The target is a MoaD family protein from Methanosarcinales, possibly a single domain of it. The binder, a nanobody, sits on a site made of strand residues, neighbouring loops and helices, and the target's C-terminal tail.

Target sequence: MVIVKFFSTLRNITEVREAIIEQEGSVYDILNALLSNYGDLKEAIFDEKGDIYINILLNGRNIEYLNGPATMVSQHDTLYLFPPIAGG

Starting nanobody: QVKLEESGGGLVQAGGSLRLSCAASGRTSSIYFVGWFRQTPGKERELVAAIDYVIREDHYADSVKGRFTISRDNAKSTVYLQMNSLKPEDTAVYYCAAAVRGELRMYWGPGTQVTVSS

The predicted pose of the binder on its target:
């Protein structure tokens, strides 16, 4: 199982600290699986082109330094999701 | 940009205490999340404690609840981790991390070593 942790404005959408995803796959696959129970996350995570536009850590490492959305996620991995909060 | 620098690590006996500091400079008023991660050799980094400024909540890993306290001093742009009742299992490199409004990256400090001897 994969643990997904939600921070900041994402917590307001999910209303839970974390979710468990019972599958393995790419980061992209795991995020799409979340939408089954957390459909309101769709516009918070994916842009109009379907690309991921949030900050994601896999076990504390930014996925941009791995394989990006194609980074493979295994059992017992933890994803940390941070939203793109508008800056001032 | 934001720059983070940890301090306060060191060697301490089990049962002892340490206070870590994470000093931030740069666009510090735009920080919306600050957290402490730790990493032991052969393991992944894990979130230990965090301040989430958006939902106004402190977060703690179960393994440190009741022993560690995160706090902040906004005037100094510094976040603290008070670590009490330290155990050998708390031995790790501790990293400060921050998320900043308008940016899609996590900023990290270089880390500070905490070693708890039995």
């Amino acid at each position: 199982m994969v643990i997904v942790k939600f921070f900041s404005t994402l917590r307001n959408i999910t209303e839970v600290r974390e979710a468990i995803i019972e599958q393995e796959g790419s980061v992209y696959d795991i995020l799409n699986a979340l939408l089954s129970n957390y459909g309101d996350l769709k516009e918070a995570i994916f842009d109009e082109k379907g690309d991921i536009y949030i900050n994601i850590l896999l076990n504390g490492r930014n996925i941009e330094y791995l394989n990006g959305p194609a980074t493979m996620v295994s059992q017992h991995d933890t994803l940390y999701l941070f939203p793109p909060i508008a800056g001032g | 940009q934001v720059k983070l620098e940890e301090s306060g690590g060191g060697l301490v006996q089990a049962g002892g205490s340490l206070r870590l500091s994470c000093a931030a400079s740069g666009r510090t008023s735009s920080i919306y999340f600050v957290g402490w991660f730790r990493q032991t050799p052969g393991k992944e980094r894990e979130l230990v404690a965090a301040i989430d400024y958006v939902i106004r909540e402190d977060h703690y890993a179960d393994s440190v609840k009741g022993r560690f306290t995160i706090s902040r001093d906004n005037a100094k742009s510094t976040v603290y981790l008070q670590m009490n009742s330290l155990k050998p299992e708390d031995t790790a490199v501790y990293y400060c991390a921050a998320a900043v409004r308008g940016e899609l990256r996590m900023y990290w400090g270089p880390g500070t070593q905490v070693t708890v001897s039995s």

Numbering is sequential along each chain and follows no antibody scheme. All structures are computed, and each outcome comes from comparing predicted interfaces, with nothing measured. Every variant is built on the incumbent, the best design so far, and judged against it.

M106P, in CDR3, ranks far worse. The methionine lies against target L57 and F82, whereas the proline variant cannot be placed with confidence. Proline probably lacks the reach to cover this hydrophobic pair, and it also constrains the backbone.

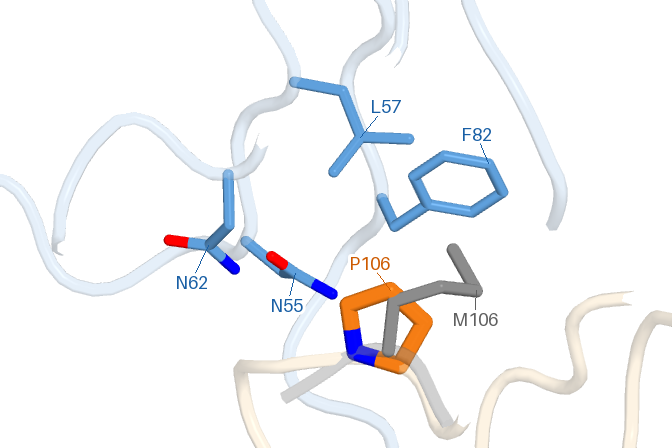
M106P overlaid on the incumbent's pose near target L57 and F82, with the old side chain gray, the new one orange and target residues blue. Dashes in these pictures mark polar contacts in a single prediction; the text counts only contacts that most of the models share.

With V54S in CDR2 and G102P in CDR3, predicted affinity falls sharply and no reliable pose emerges. In the incumbent, V54 touches target S8, and G102 forms a backbone hydrogen bond with the backbone of target I85. Serine offers less nonpolar surface and proline has no amide hydrogen to donate, so either could be responsible.

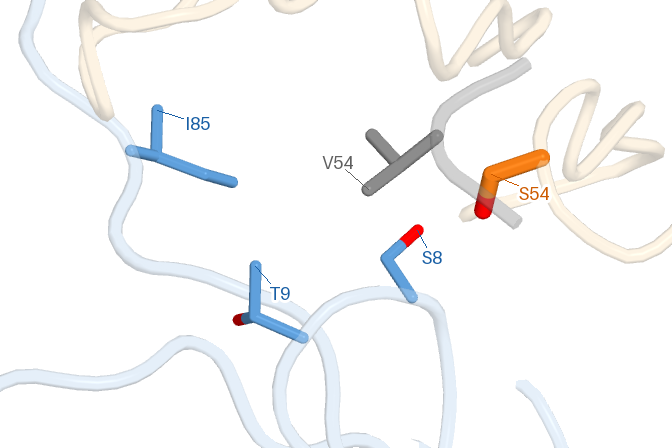
V54S beside target S8, T9 and I85.

The CDR2 pair D52G and I55R comes out far behind in the prediction, with an uncertain pose. D52 normally hydrogen-bonds to both the side chain and backbone of target S8, while I55 rests on target S8 and R11. Glycine gives up those bonds, and arginine would bring a positive charge close to R11.

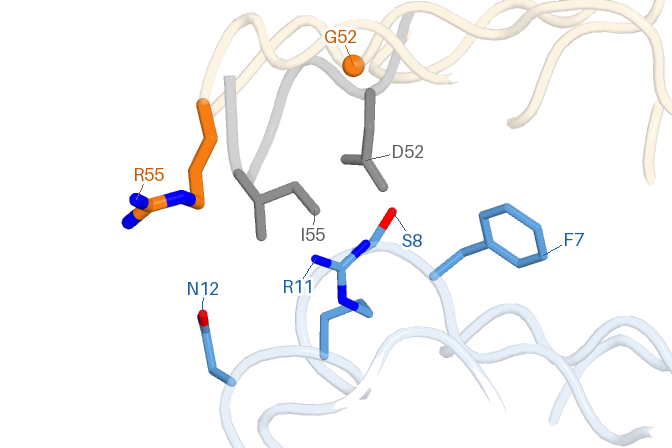
D52G and I55R overlaid on the incumbent's pose near target S8 and R11.

Combining E57W in CDR2 with R101W in CDR3 ranks much worse. E57's salt bridges to target R11 and R17 give way to simple packing. R101 lay against target I85, but W101 only grazes the stretch from P83 to I85. Binder Y32 shifts from I85 to P83, and the backbone hydrogen bonds from binder L47 to target Y80 and binder G102 to I85 disappear. The added bulk apparently cannot repay the lost polar contacts.

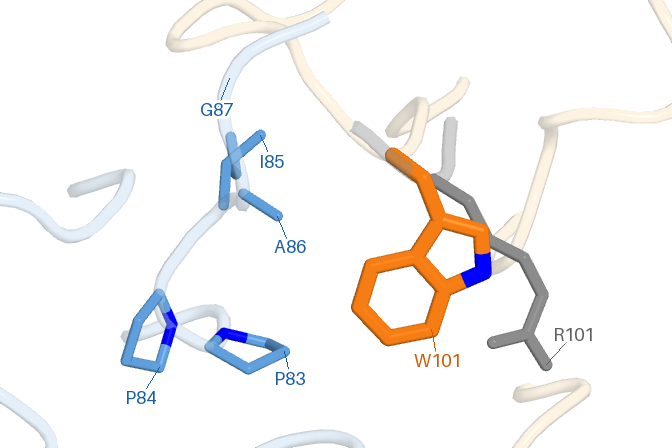
R101W beside target P83, P84 and I85.

Predicted affinity rises with F33W in CDR1. Tryptophan meets the same target residues as phenylalanine did, F7 and F82, and its larger ring plausibly covers this aromatic patch more fully. Elsewhere, the backbone of binder M106 gains a hydrogen bond to target N62. This variant becomes the incumbent.

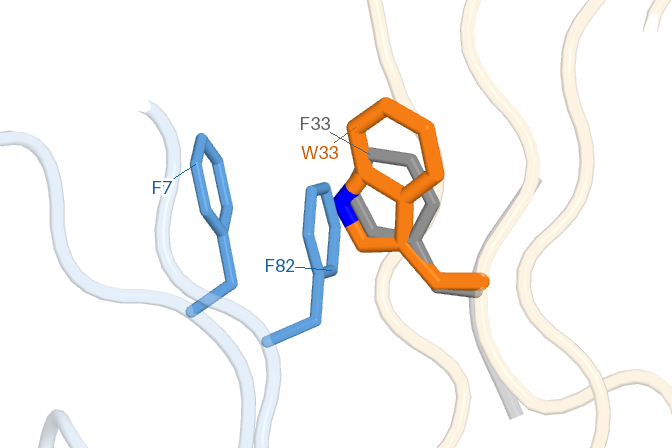
F33W against target F7 and F82.

D52Y ranks far worse, and the model finds no convincing placement. A bulky tyrosine is unlikely to reproduce the short aspartate's hydrogen bonds to target S8. Because this mutation stands alone, it points directly to the importance of binder position 52.

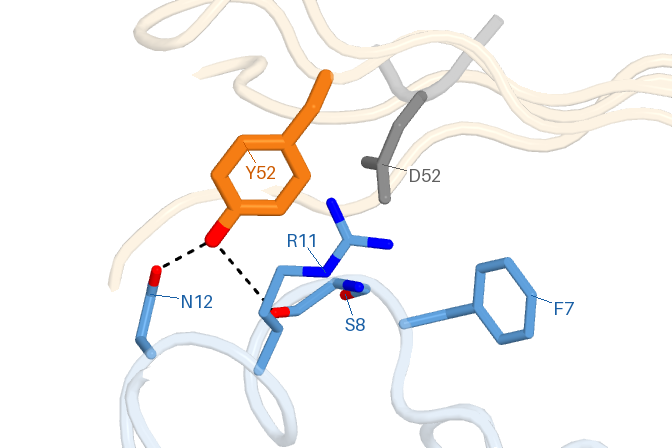
D52Y near target F7, S8 and R11.

V54T with R56G, both in CDR2, comes out behind in the prediction. T54 keeps the valine's contact with target S8 and adds a hydrogen bond to it, but binder D52 loses its bond to the S8 side chain, so the new bond may merely replace an existing one. Position 56 has no consistent target contact either way, although glycine could loosen the loop.

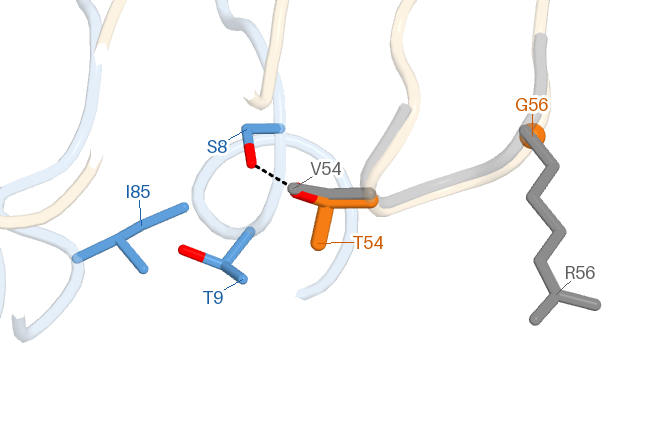
The V54T and R56G variant near target S8, T9 and I85.

Predicted affinity falls steeply for V54P plus E57Q, and the pose is unresolved. Proline may distort CDR2 where the valine met target S8. Glutamine keeps roughly the shape of glutamate but lacks the charge that paired with target R11 and R17.

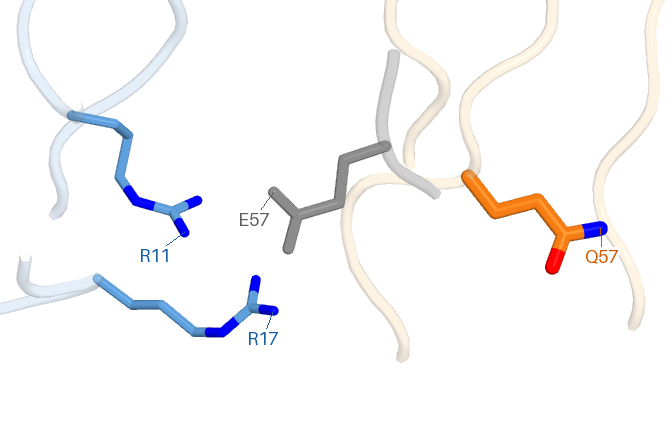
E57Q overlaid on the incumbent's pose beside target R11 and R17.

Y32N in CDR1, together with M106K, ranks far worse and yields no dependable pose. Y32 contacts target S8 and I85 and hydrogen-bonds to the backbone of target P83, a span that asparagine is probably too short to bridge. Lysine would put a charge where methionine covers target L57 and F82.

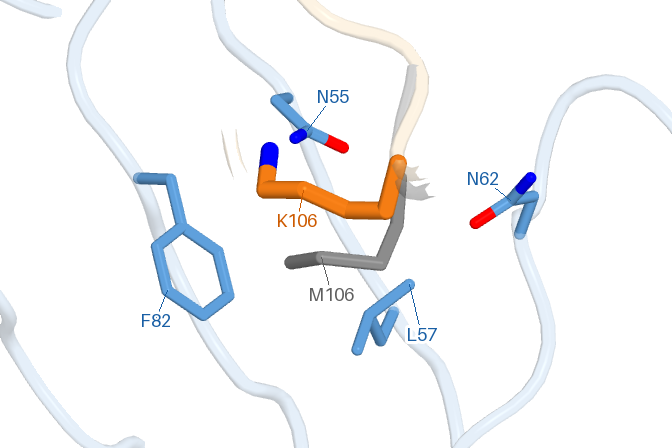
M106K overlaid on the incumbent's pose near target L57 and F82.

Y32I with D52N also lands far behind in the prediction, again with the binder's placement in doubt. Isoleucine has no hydroxyl to offer target P83, and asparagine changes the charge and hydrogen-bonding pattern facing target S8. Their separate costs cannot be told apart.

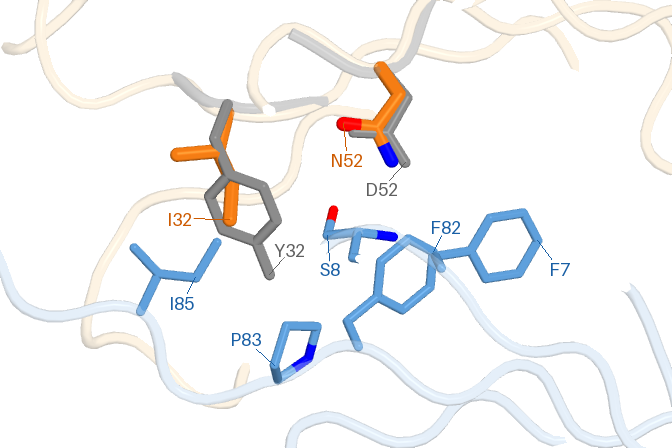
Y32I and D52N overlaid on the incumbent's pose near target S8, P83 and I85.

The CDR2 mutations V54I and I55L rank better together. Binder I54, one carbon larger than valine, stays on target S8 and now also reaches target I85. L55 retains the isoleucine's contacts with target S8 and R11. A closer nonpolar fit is a likely explanation, though neither mutation is tested alone. Both pass into the new incumbent.

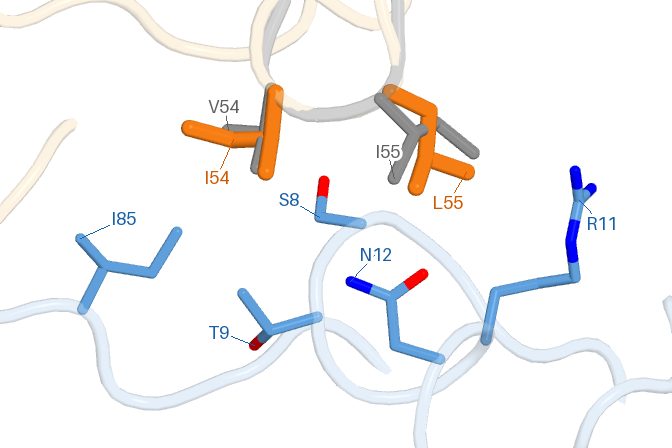
V54I and I55L beside target S8, R11 and I85.

L55F brings a large fall in predicted affinity. The ring still touches target S8 but leaves R11 for T9 and N12. Binder D52 loses its hydrogen bond to the S8 side chain, binder I54 comes off S8, and framework R45 separates from target G60. Phenylalanine seems too bulky to sit here without disturbing its neighbours.

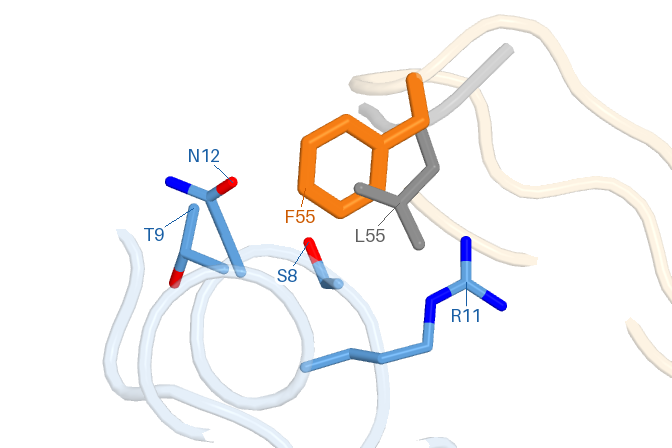
L55F among target S8, T9, R11 and N12.

A double proline in CDR3, R105P and M106P, ranks much worse. Position 105 trades a hydrogen bond to target Y65 for contact with N55 and a backbone bond to N62. Position 106 keeps target L57 but loses F82 and its own bond to N62. Binder H59, A99 and L104 pick up contacts, yet Y32 lets go of target P83 and framework F37 leaves L57. The new contacts appear to be poor substitutes for these central ones.

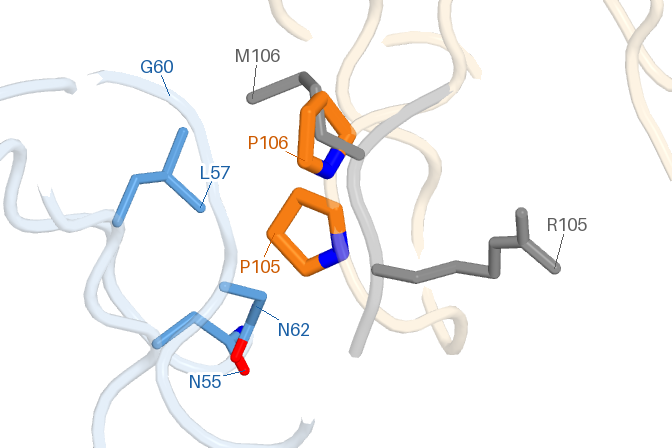
R105P and M106P near target N55, L57 and N62, with the incumbent overlaid on the variant's pose.

Y32R paired with G102D comes out far behind in the prediction and gives no trustworthy pose. Both introduce charge beside the largely nonpolar target stretch from P83 to I85. Arginine removes the ring that lay there, and aspartate may crowd the backbone pairing of G102 with I85.

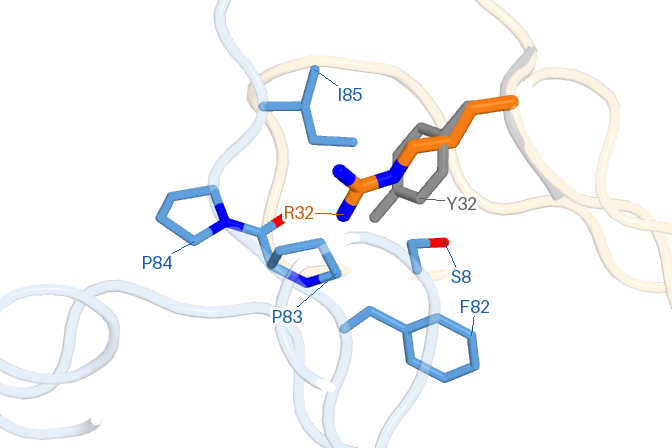
Y32R overlaid on the incumbent's pose near target S8, P83 and I85.

M106P alone, now on the incumbent carrying W33, I54 and L55, again ranks far worse with an uncertain pose. The methionine it removes covers target L57 and F82 and has a backbone hydrogen bond to target N62. Improvements in the other loops do not seem to make it dispensable.

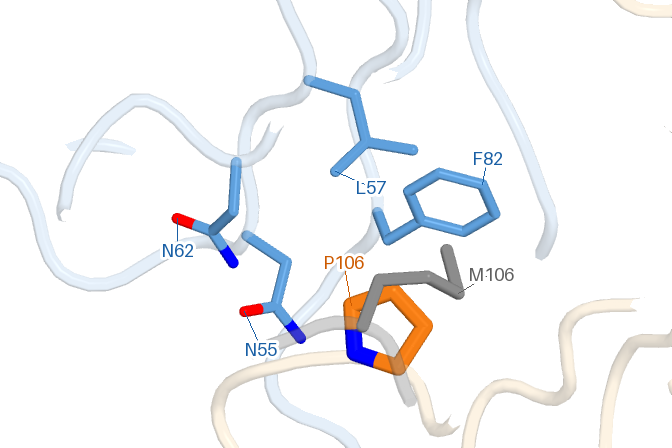
M106P near target L57, N62 and F82.

With L104V and R105T in CDR3, predicted affinity rises. The smaller valine stays against target I54 but gives up target Y53. Threonine drops the arginine's hydrogen bond to target Y65, and instead bonds to target N62 and E64 and, through its backbone, to N55. A short polar side chain may suit this polar patch better, though the credit belongs to the pair. Both mutations are kept.

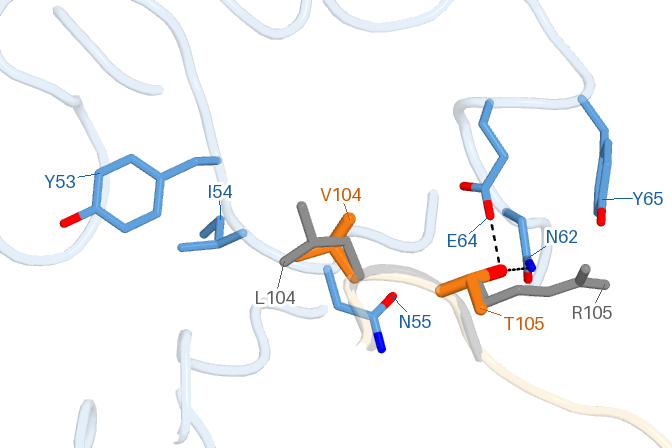
L104V and R105T beside target I54, N55, N62 and E64.

The best design overall carries F33W, V54I, I55L, L104V and R105T. It ranks far better than the starting nanobody, and its interface is predicted with confidence.

Final nanobody: QVKLEESGGGLVQAGGSLRLSCAASGRTSSIYWVGWFRQTPGKERELVAAIDYILREDHYADSVKGRFTISRDNAKSTVYLQMNSLKPEDTAVYYCAAAVRGEVTMYWGPGTQVTVSS

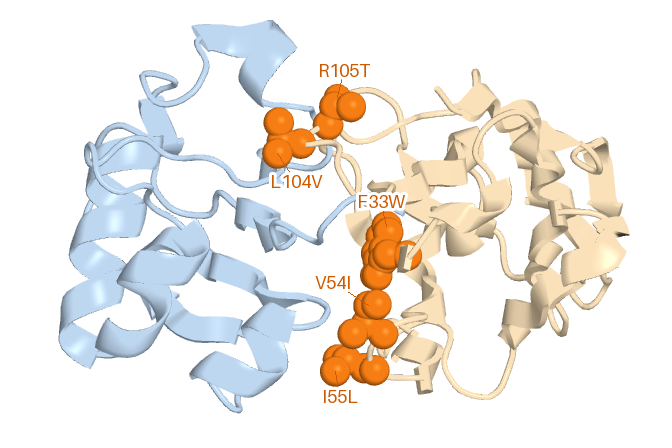
The final complex, with the target pale blue, the binder pale orange and side chains that differ from the start as orange spheres.

Against this target, the predictions favor nonpolar cover of the strand surface: tryptophan at binder position 33 on target F7 and F82, methionine at 106 on L57 and F82, and framework F37, L47 and W108 alongside. Around target S8, they favor aspartate at 52 for hydrogen bonding and medium-sized aliphatic side chains at 54 and 55, with glutamate at 57 facing target R11 and R17. Target P83 and I85 appear best served by binder Y32 and the backbone of G102, and the patch around target N62 by V104 and T105 together.

The clearest things to avoid in the predictions are proline at 106, tyrosine at 52 and phenylalanine at 55, each tested alone. Evidence from paired mutations also argues, less directly, against replacing Y32 or G102, removing the charge at 57, or making 54 polar.